Side-chain chemistry at an antibody interface with a bacterial ASCH domain-containing protein

The site on this bacterial ASCH domain-containing protein posed a problem of mixed chemistry. Its exposed aromatic and aliphatic side chains lay among lysines, arginines and glutamates, so a binder had to cover nonpolar surface while accommodating charges of both signs. All structures and binding effects described here were computed, and none of the antibodies was made or assayed.

The target sequence was: MPVFNFLKQFADKVERGEKRQTIRAKRRDGRNSRVGDKLYLYTGMRTKSCRKLGAVICTSVQQITIDRHGINIDGVWLLRQEEVQLAIADGFEGIYEMKCFFNKEHGLPFEGLLYKW

The starting antibody Fv was: VH: EVQLLESGGGLVQPGGSLRLSCAASGFTGDDYLLSWVRQAPGKGLEWVSSILVALDETYYADSVKGRFTISRDNSKNTLYLQMNSLRAEDTAVYYCARYLLLPKNPSDPGHVWGQGTTVTVSS VL: QAVLTQPASLSASPGASASLTCTLRSGVNVGGYIIYWYQQKPGSPPQYLLRYYSESDKQQGSGVPSRFSGSKDASANAGILLISGLQSEDEADYYCMILYGDDQVFGGGTKLTVL

A model of the two together, with the target as the first chain:
């Protein structure tokens, strides 16, 4: 049952359908969500402010690496403009905020999966 | 109260050097971008350089690469711009600016500018 | 061609509205960028007004009156700053900005005159 929890700063964009992607660390057990899976989207899980944002069908799963010098998706390094567009699509103001966010939450380099719906 | 105060401007001959300073106060942490933006007399705003504090990464406009160096003193919360090989076209008011990248604190103004310091490059 | 283009000047009457445009060059789609707006009065540093990406992703600067608002015109490939209920203190230069690659790119600025 793939459930994704979103921080408050992203929740409204997800609910309105303006943010249609998420970047997550790989699970240690390897049971990551796959294309075709129904994804259940929430904010405030395990709190009184818990709210369902929606349920969607996963259309894409790609490997992603975020490091100090660039972003790699499925072995291909993004151009700088593509990095900015990815960051905005993920709910950030740009690549600077995205780098800071992932550095704080996970440390750089970060390796994970890019889910789209 | 987030405040930025620039200093170090002045009159310098072409080929000379200056170091600008920007004293920052009223905020902590490393979740921001610090920038130098300049404005030539009667002209618009032109980005010069930035430092991404959390990662200590620096960025420069093409017009200043190799001549200007942005840096910061962590212990004094001070941003610097070392300007070498100055040219007449570098004449401008230089502003220090900060914008908050992470935390979505509504009481933080987000983008803050200093009052500027004037650099004049003239024979 | 400049990445951002703004008209050099605009005039409007007190109490009216002014619509300031920030046009992105061909090949740079306004829909993919956050448009930042700044006000600069004579002799003063710029001040942040607001940023706009979409109706669900926008931010008003601290202390900026609600009569300032942002939007986009997709057909014109432009960001828009709307100032309603114009007051004499709104007479200023207005700049748009986008983060473009590693750069902060400013428009050339619009001088708003309130007559």
């Amino acid at each position: 049952m793939p459930v994704f929890n979103f921080l408050k700063q992203f929740a409204d964009k997800v609910e309105r359908g303006e943010k249609r992607q998420t970047i997550r660390a790989k699970r240690r057990d390897g049971r990551n969500s796959r294309v075709g899976d129904k994804l259940y989207l929430y904010t405030g899980m395990r709190t009184k402010s818990c709210r369902k944002l929606g349920a969607v069908i996963c259309t894409s799963v790609q490997q992603i690496t975020i490091d100090r010098h660039g972003i790699n998706i499925d072995g291909v390094w993004l151009l700088r403009q593509e990095e900015v567009q990815l960051a905005i699509a993920d709910g950030f103001e740009g690549i600077y905020e995205m780098k800071c966010f992932f550095n704080k939450e996970h440390g750089l380099p970060f390796e994970g999966l890019l889910y789209k719906w | 109260e987030v405040q930025l105060l620039e200093s170090g401007g002045g009159l310098v001959q072409p080929g000379g050097s200056l170091r600008l300073s920007c004293a920052a106060s009223g905020f902590t942490g490393d979740d921001y971008l610090l920038s130098w933006v300049r404005q030539a007399p009667g002209k618009g705003l032109e980005w010069v350089s930035s430092i991404l504090v959390a990662l200590d990464e620096t960025y420069y406009a093409d017009s200043v690469k190799g001549r200007f160096t942005i840096s910061r003193d962590n212990s004094k919360n001070t941003l610097y711009l070392q300007m070498n090989s100055l040219r007449a076209e570098d004449t401008a008011v230089y502003y220090c600016a900060r914008y908050l990248l992470l935390p979505k604190n509504p009481s933080d103004p987000g983008h803050v500018w200093g009052q500027g310091t004037t650099v004049t490059v003239s024979s | 061609q400049a990445v951002l283009t703004q008209p050099a000047s605009l005039s409007a009457s007190p109490g009216a509205s002014a619509s300031l445009t920030c046009t992105l060059r061909s090949g740079v789609n306004v829909g993919g960028y956050i448009i930042y707006w700044y006000q600069q009065k004579p002799g003063s540093p710029p001040q942040y007004l607001l940023r706009y990406y979409s109706e669900s992703d926008k931010q008003q600067g601290s202390g900026v009156p609600s009569r300032f608002s942002g939007s986009k015109d997709a057909s014109a490939n432009a960001g828009i700053l709307l100032i309603s209920g114009l007051q004499s203190e709104d007479e200023a230069d207005y700049y748009c900005m986008i983060l473009y690659g590693d750069d902060q790119v400013f428009g050339g600025g619009t001088k708003l005159t309130v007559l």

Residues were numbered sequentially along each chain, without an antibody numbering scheme. In the starting model, the heavy-chain loops gathered around target Y96, C100 and K104, while light-chain residues reached target K13, E18, R80, Q81, I88 and E93. Each trial was compared with the parent sequence, meaning the best design up to that point.

Trial 1. Heavy-chain K104->H, in CDR-H3, lowered predicted affinity and was discarded. The lysine had made no consistent contact with the target, and the histidine variant could not be placed reliably. The mutation exchanged a flexible cation for a mostly neutral ring, but the contacts did not explain why this mattered.

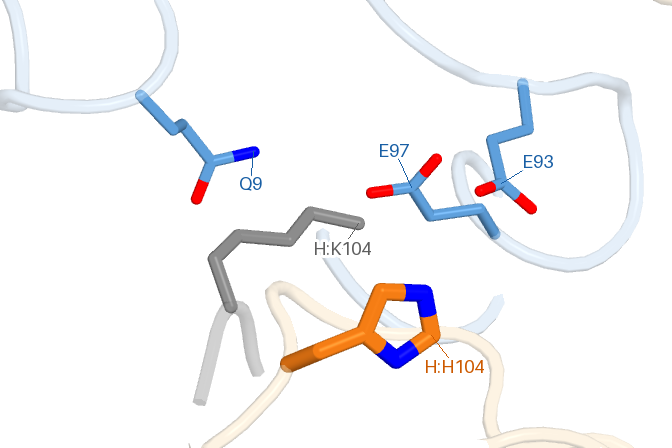
Heavy-chain K104->H, with the old side chain in gray, the new one in orange, and target Q9, E93 and E97 in blue. Dashes in these pictures mark polar contacts in a single prediction; some don't hold up in repeat predictions, and the text doesn't count them.

Trial 2. With heavy-chain L101->K in CDR-H3 and light-chain L99->H in CDR-L3, the antibody was predicted to bind worse, and neither mutation was kept. Heavy-chain L101 had rested against target Y96 and E97, whereas light-chain L99 only grazed target V84 and E93. The variant's binding geometry was uncertain. Polar groups may have been costly where leucines had been sheltered from water, but the loss could not be assigned to either mutation alone.

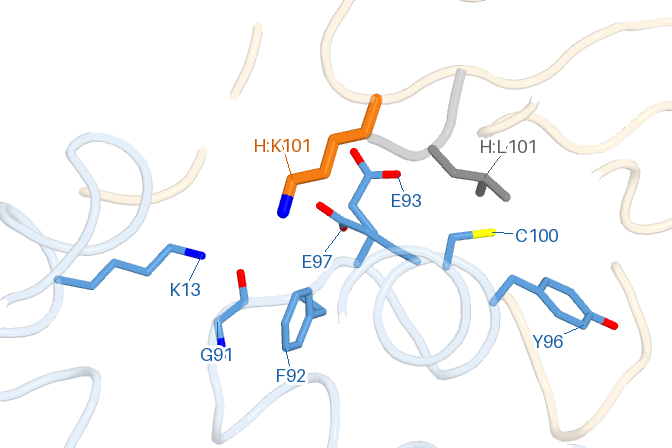
Heavy-chain L101->K, overlaid on the parent pose, with target residues including Y96, E97 and C100.

Trial 3. Predicted affinity was far lower after heavy-chain L102->D in CDR-H3, so the leucine stayed. It had nestled among target E97, C100, F101 and K104, and no dependable pose emerged for the variant. Aspartate probably gave up nonpolar contact with target C100 and F101 while bringing a negative charge close to E97.

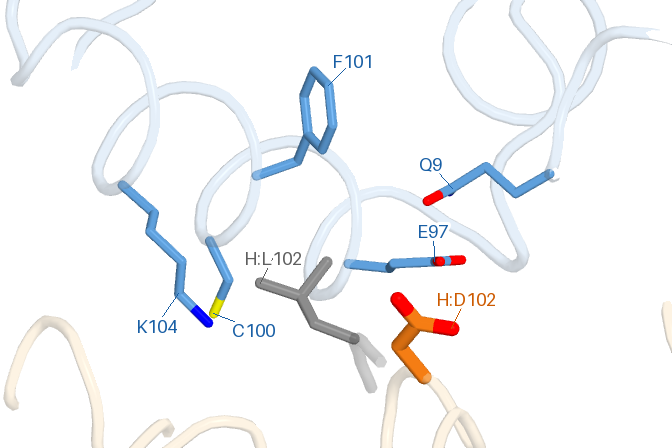
Heavy-chain L102->D, shown with target E97, C100, F101 and K104.

Trial 4. The light-chain framework mutation R51->W gave lower predicted affinity and was not retained. The arginine had lain against target E93 and formed a salt bridge with it. The position of the tryptophan could not be established, but a bulky neutral ring cannot supply that charge pairing, which plausibly accounted for the loss.

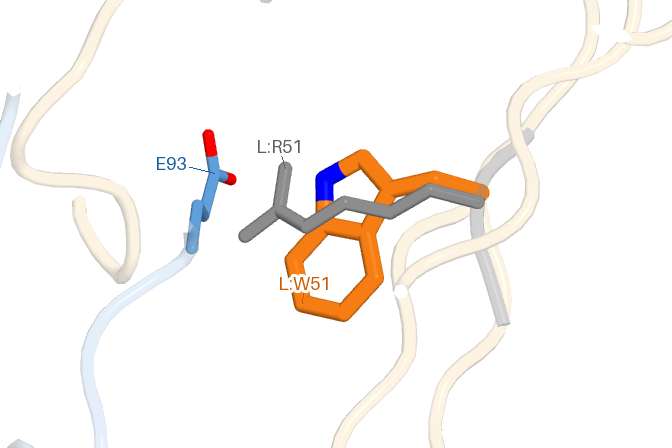
Light-chain R51->W, overlaid on the parent pose, with target E93.

Trial 5. Heavy-chain H111->Y, in CDR-H3, raised predicted affinity and entered the parent sequence. Neither residue engaged the target consistently in these models. Elsewhere, heavy-chain L55 ceased to pack against target R68, and the backbone of light-chain G32 lost its hydrogen bond to target Q85. These changes offered no explanation for the gain.

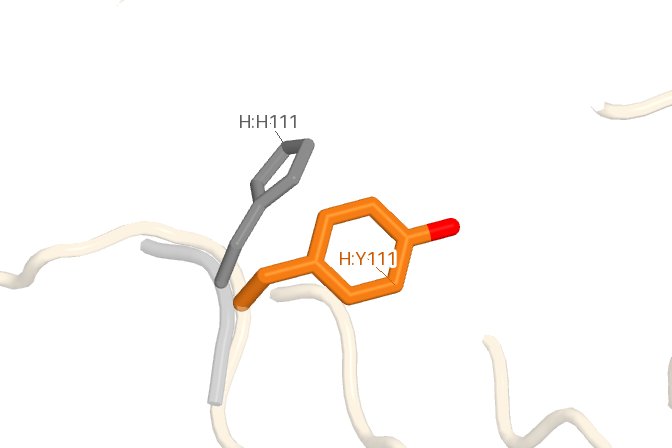
Heavy-chain H111->Y, with no target residue near enough to be drawn.

Trial 6. Light-chain D57->N, in CDR-L2, left predicted affinity about the same, and the parent sequence stood. The aspartate had packed against target K13 and formed a salt bridge with it, whereas the neutral amide only brushed target K13, E18 and I88. Light-chain I34 gained contact with target I88, and light-chain S56 lost a hydrogen bond to target R16 while settling against E18. Either the salt bridge contributed little or these adjustments offset its loss.

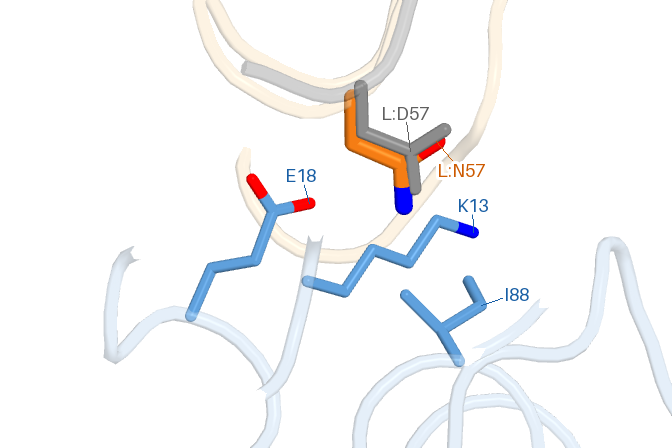
Light-chain D57->N, with the parent overlaid on the new pose, beside target K13, E18 and I88.

Trial 7. The variant carrying heavy-chain L55->W in CDR-H2 was predicted to bind far worse and was dropped. Leucine had contacted target K99, N103 and L108, with a backbone hydrogen bond to R68. Tryptophan kept that bond, spread across target I66, D67, R68, K99 and L108, and hydrogen-bonded to the K99 backbone. However, contact with target N103 disappeared, as did the packing of heavy-chain L52 on target C100 and heavy-chain E57 on target R68. The large ring seemed to win its contacts at its neighbours' expense.

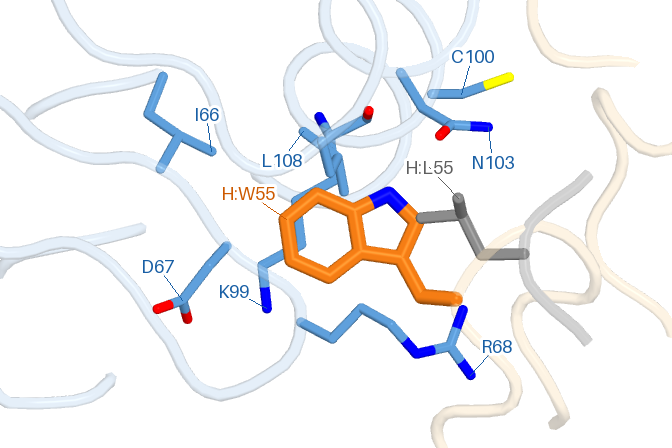
Heavy-chain L55->W among target I66, D67, R68, K99, C100, N103 and L108.

Trial 8. Predicted affinity was essentially unchanged by light-chain G32->L in CDR-L1, which was not adopted. Glycine and leucine alike made only glancing contact with target I88. The added hydrocarbon apparently found little surface to bury itself against.

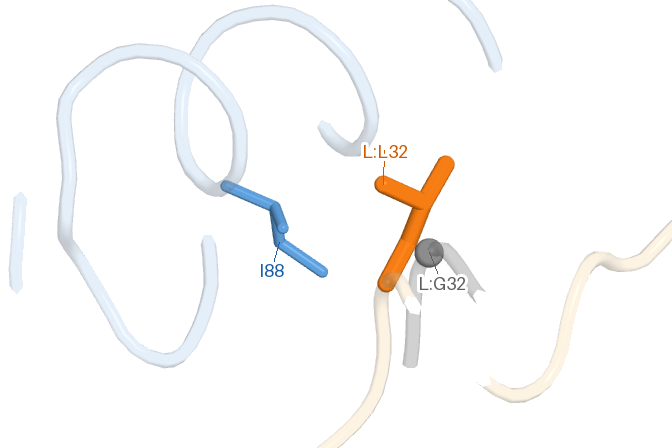
Light-chain G32->L, shown with target I88.

Trial 9. Heavy-chain L55->D made predicted affinity far lower, and leucine was again retained. No trustworthy model of the complex was obtained, but a short carboxylate would be a poor substitute for leucine against target L108, N103 and the aliphatic stem of K99. Together with trial 7, this suggested that the position needed a nonpolar side chain of moderate size.

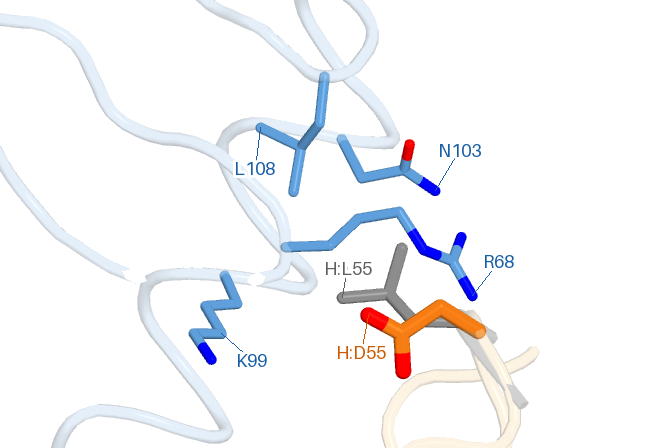
Heavy-chain L55->D, overlaid on the parent pose, with target R68, K99, N103 and L108.

Trial 10. With heavy-chain E57->L in CDR-H2 and light-chain D102->I in CDR-L3, the antibody was predicted to bind better, and both mutations were carried forward. Heavy-chain L57 still leaned on target R68 but lacked the glutamate's salt bridge to K99. Light-chain I102 likewise gave up the salt bridge to target R80, while keeping its packing there and its backbone hydrogen bond to target Y96. Arginine has a hydrocarbon stem as well as a charge, and aliphatic partners may have covered it without the cost of stripping water from a carboxylate. Neither mutation was tested alone.

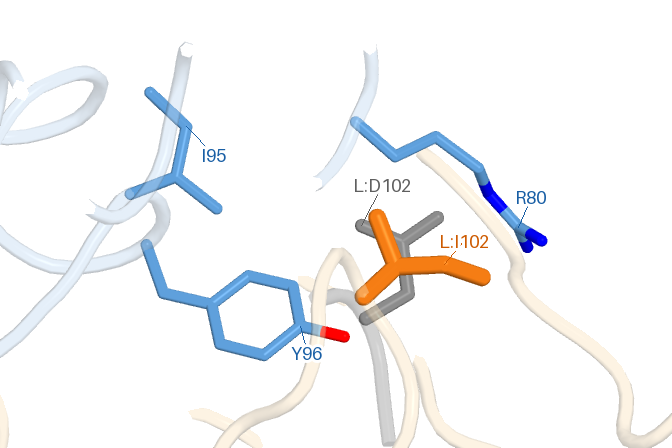
Light-chain D102->I, shown with target R80, I95 and Y96.

Trial 11. Predicted affinity was much lower with heavy-chain Y59->N in CDR-H2, so the tyrosine remained. Its ring had packed against target Y96, as had heavy-chain L33, L52 and L101. The variant's pose was unresolved, but a small polar amide probably left a gap in this nonpolar enclosure.

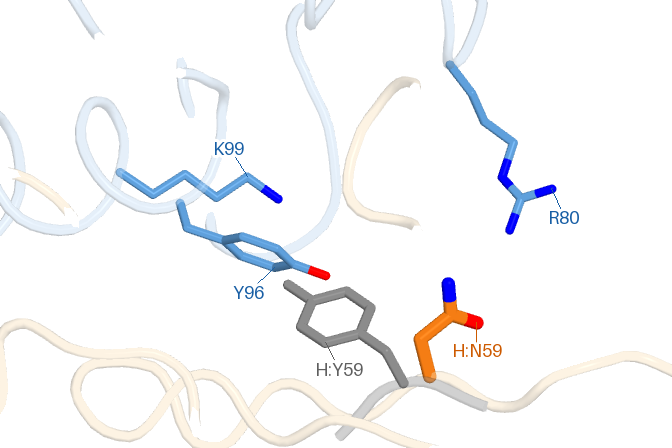
Heavy-chain Y59->N, overlaid on the parent pose, with target R80, Y96 and K99.

Trial 12. Light-chain Y53->H, in CDR-L2, gave higher predicted affinity and joined the parent sequence. The tyrosine had rested on target I88, whereas the histidine had no persistent partner. Heavy-chain L102 also lost its contact with target E97. Since contacts were only lost, they did not account for the improvement.

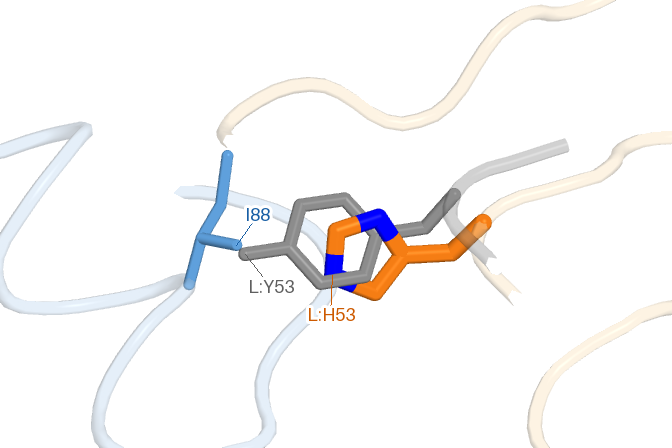
Light-chain Y53->H, shown with target I88.

Trial 13. A variant combining the heavy-chain reversion Y111->H with light-chain I102->E was predicted to bind far worse and was set aside. Heavy-chain position 111 made no lasting target contact in either form. Light-chain I102 had by now packed against target R80, I95 and Y96, and glutamate traded this packing for a salt bridge to R80 while preserving the backbone hydrogen bond to Y96. New contacts from light-chain I34 and H53 to target I88 did not compensate. The result fitted a preference for hydrocarbon at light-chain position 102, but the reversion also undid an earlier gain, so the effects could not be separated.

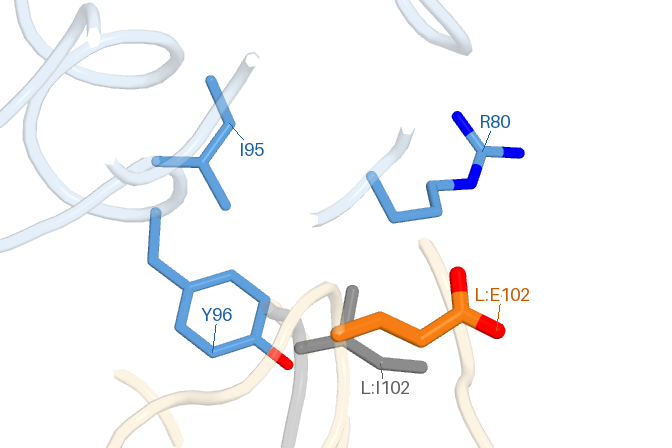
Light-chain I102->E, shown with target R80, I95 and Y96.

Trial 14. Predicted affinity was higher after heavy-chain G110->R in CDR-H3, and the mutation was kept. Where glycine had made no regular contact, arginine formed a salt bridge with target E93. Heavy-chain L101 also gained contact with target C100, light-chain H53 settled against target I88, and the light-chain G32 backbone recovered its hydrogen bond to target Q85, although heavy-chain L55 lost contact with target K99. The new charge pair was the likeliest cause, perhaps helped by these wider shifts.

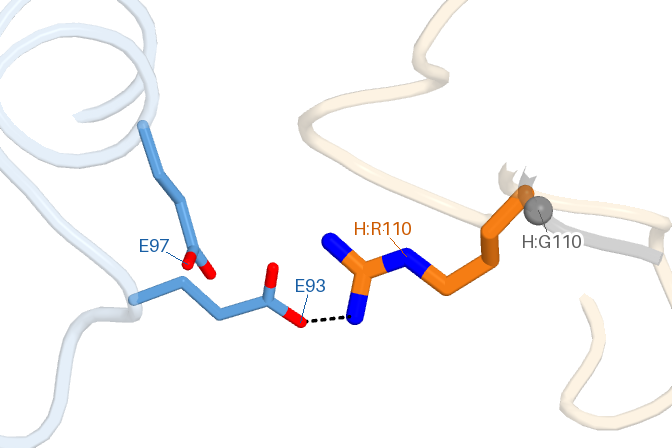
Heavy-chain G110->R, shown with target E93 and E97.

Trial 15. Light-chain Y33->N, in CDR-L1, lowered predicted affinity and was not carried forward. The tyrosine had lain against target Q85, whereas asparagine formed a hydrogen bond to target Q81. That bond, for which water would compete, was apparently worth less than the broad contact of the ring.

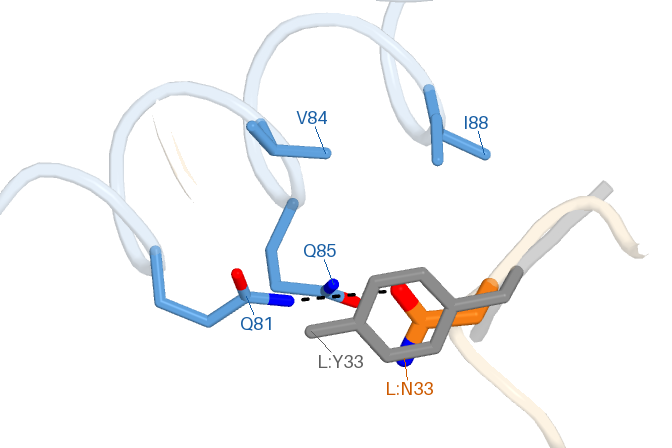
Light-chain Y33->N, shown with target Q81, V84, Q85 and I88.

The best design overall came from trial 14 and was predicted to bind far better than the starting antibody, with a confidently modelled interface. It carried heavy-chain E57->L, G110->R and H111->Y, together with light-chain Y53->H and D102->I.

Its sequence was: VH: EVQLLESGGGLVQPGGSLRLSCAASGFTGDDYLLSWVRQAPGKGLEWVSSILVALDLTYYADSVKGRFTISRDNSKNTLYLQMNSLRAEDTAVYYCARYLLLPKNPSDPRYVWGQGTTVTVSS VL: QAVLTQPASLSASPGASASLTCTLRSGVNVGGYIIYWYQQKPGSPPQYLLRYHSESDKQQGSGVPSRFSGSKDASANAGILLISGLQSEDEADYYCMILYGIDQVFGGGTKLTVL

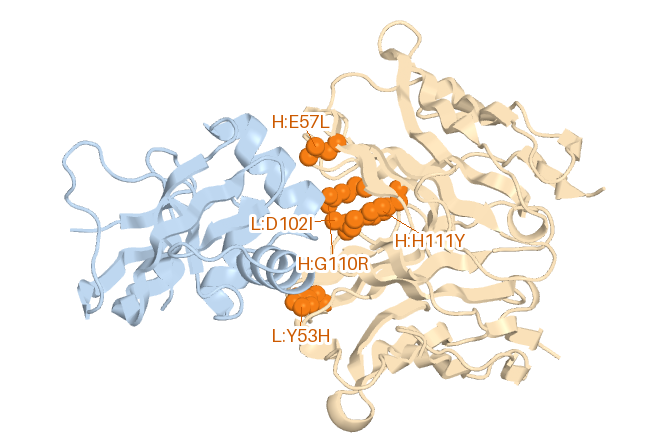
The whole final complex, with the target in pale blue, the antibody in pale orange and the side chains that differ from the start as orange spheres.

The predictions favored a nonpolar surface over the target helix bearing Y96, C100 and F101. Heavy-chain L33, L52, Y59 and L101 surrounded target Y96, and heavy-chain L102 covered target C100 and F101. Single mutations supported an aromatic ring at heavy-chain position 59 and leucine at heavy-chain positions 102 and 55, the latter facing target N103 and L108. Against target R68 and R80, aliphatic residues at heavy-chain position 57 and light-chain position 102 were preferred, as a pair, to acids.

Charge pairing was favored most clearly at target E93, which in the final model formed salt bridges with light-chain R51 and heavy-chain R110, and hydrogen bonds with light-chain Y36 and, by then, heavy-chain Y111. Tyrosine was preferred to asparagine at light-chain position 33, beside target Q85, and histidine to tyrosine at light-chain position 53, beside target I88. The predictions argued against putting acids in place of packed leucines, crowding heavy-chain position 55 with a large ring, shrinking contacting tyrosines to asparagine, or depriving target E93 of an arginine partner.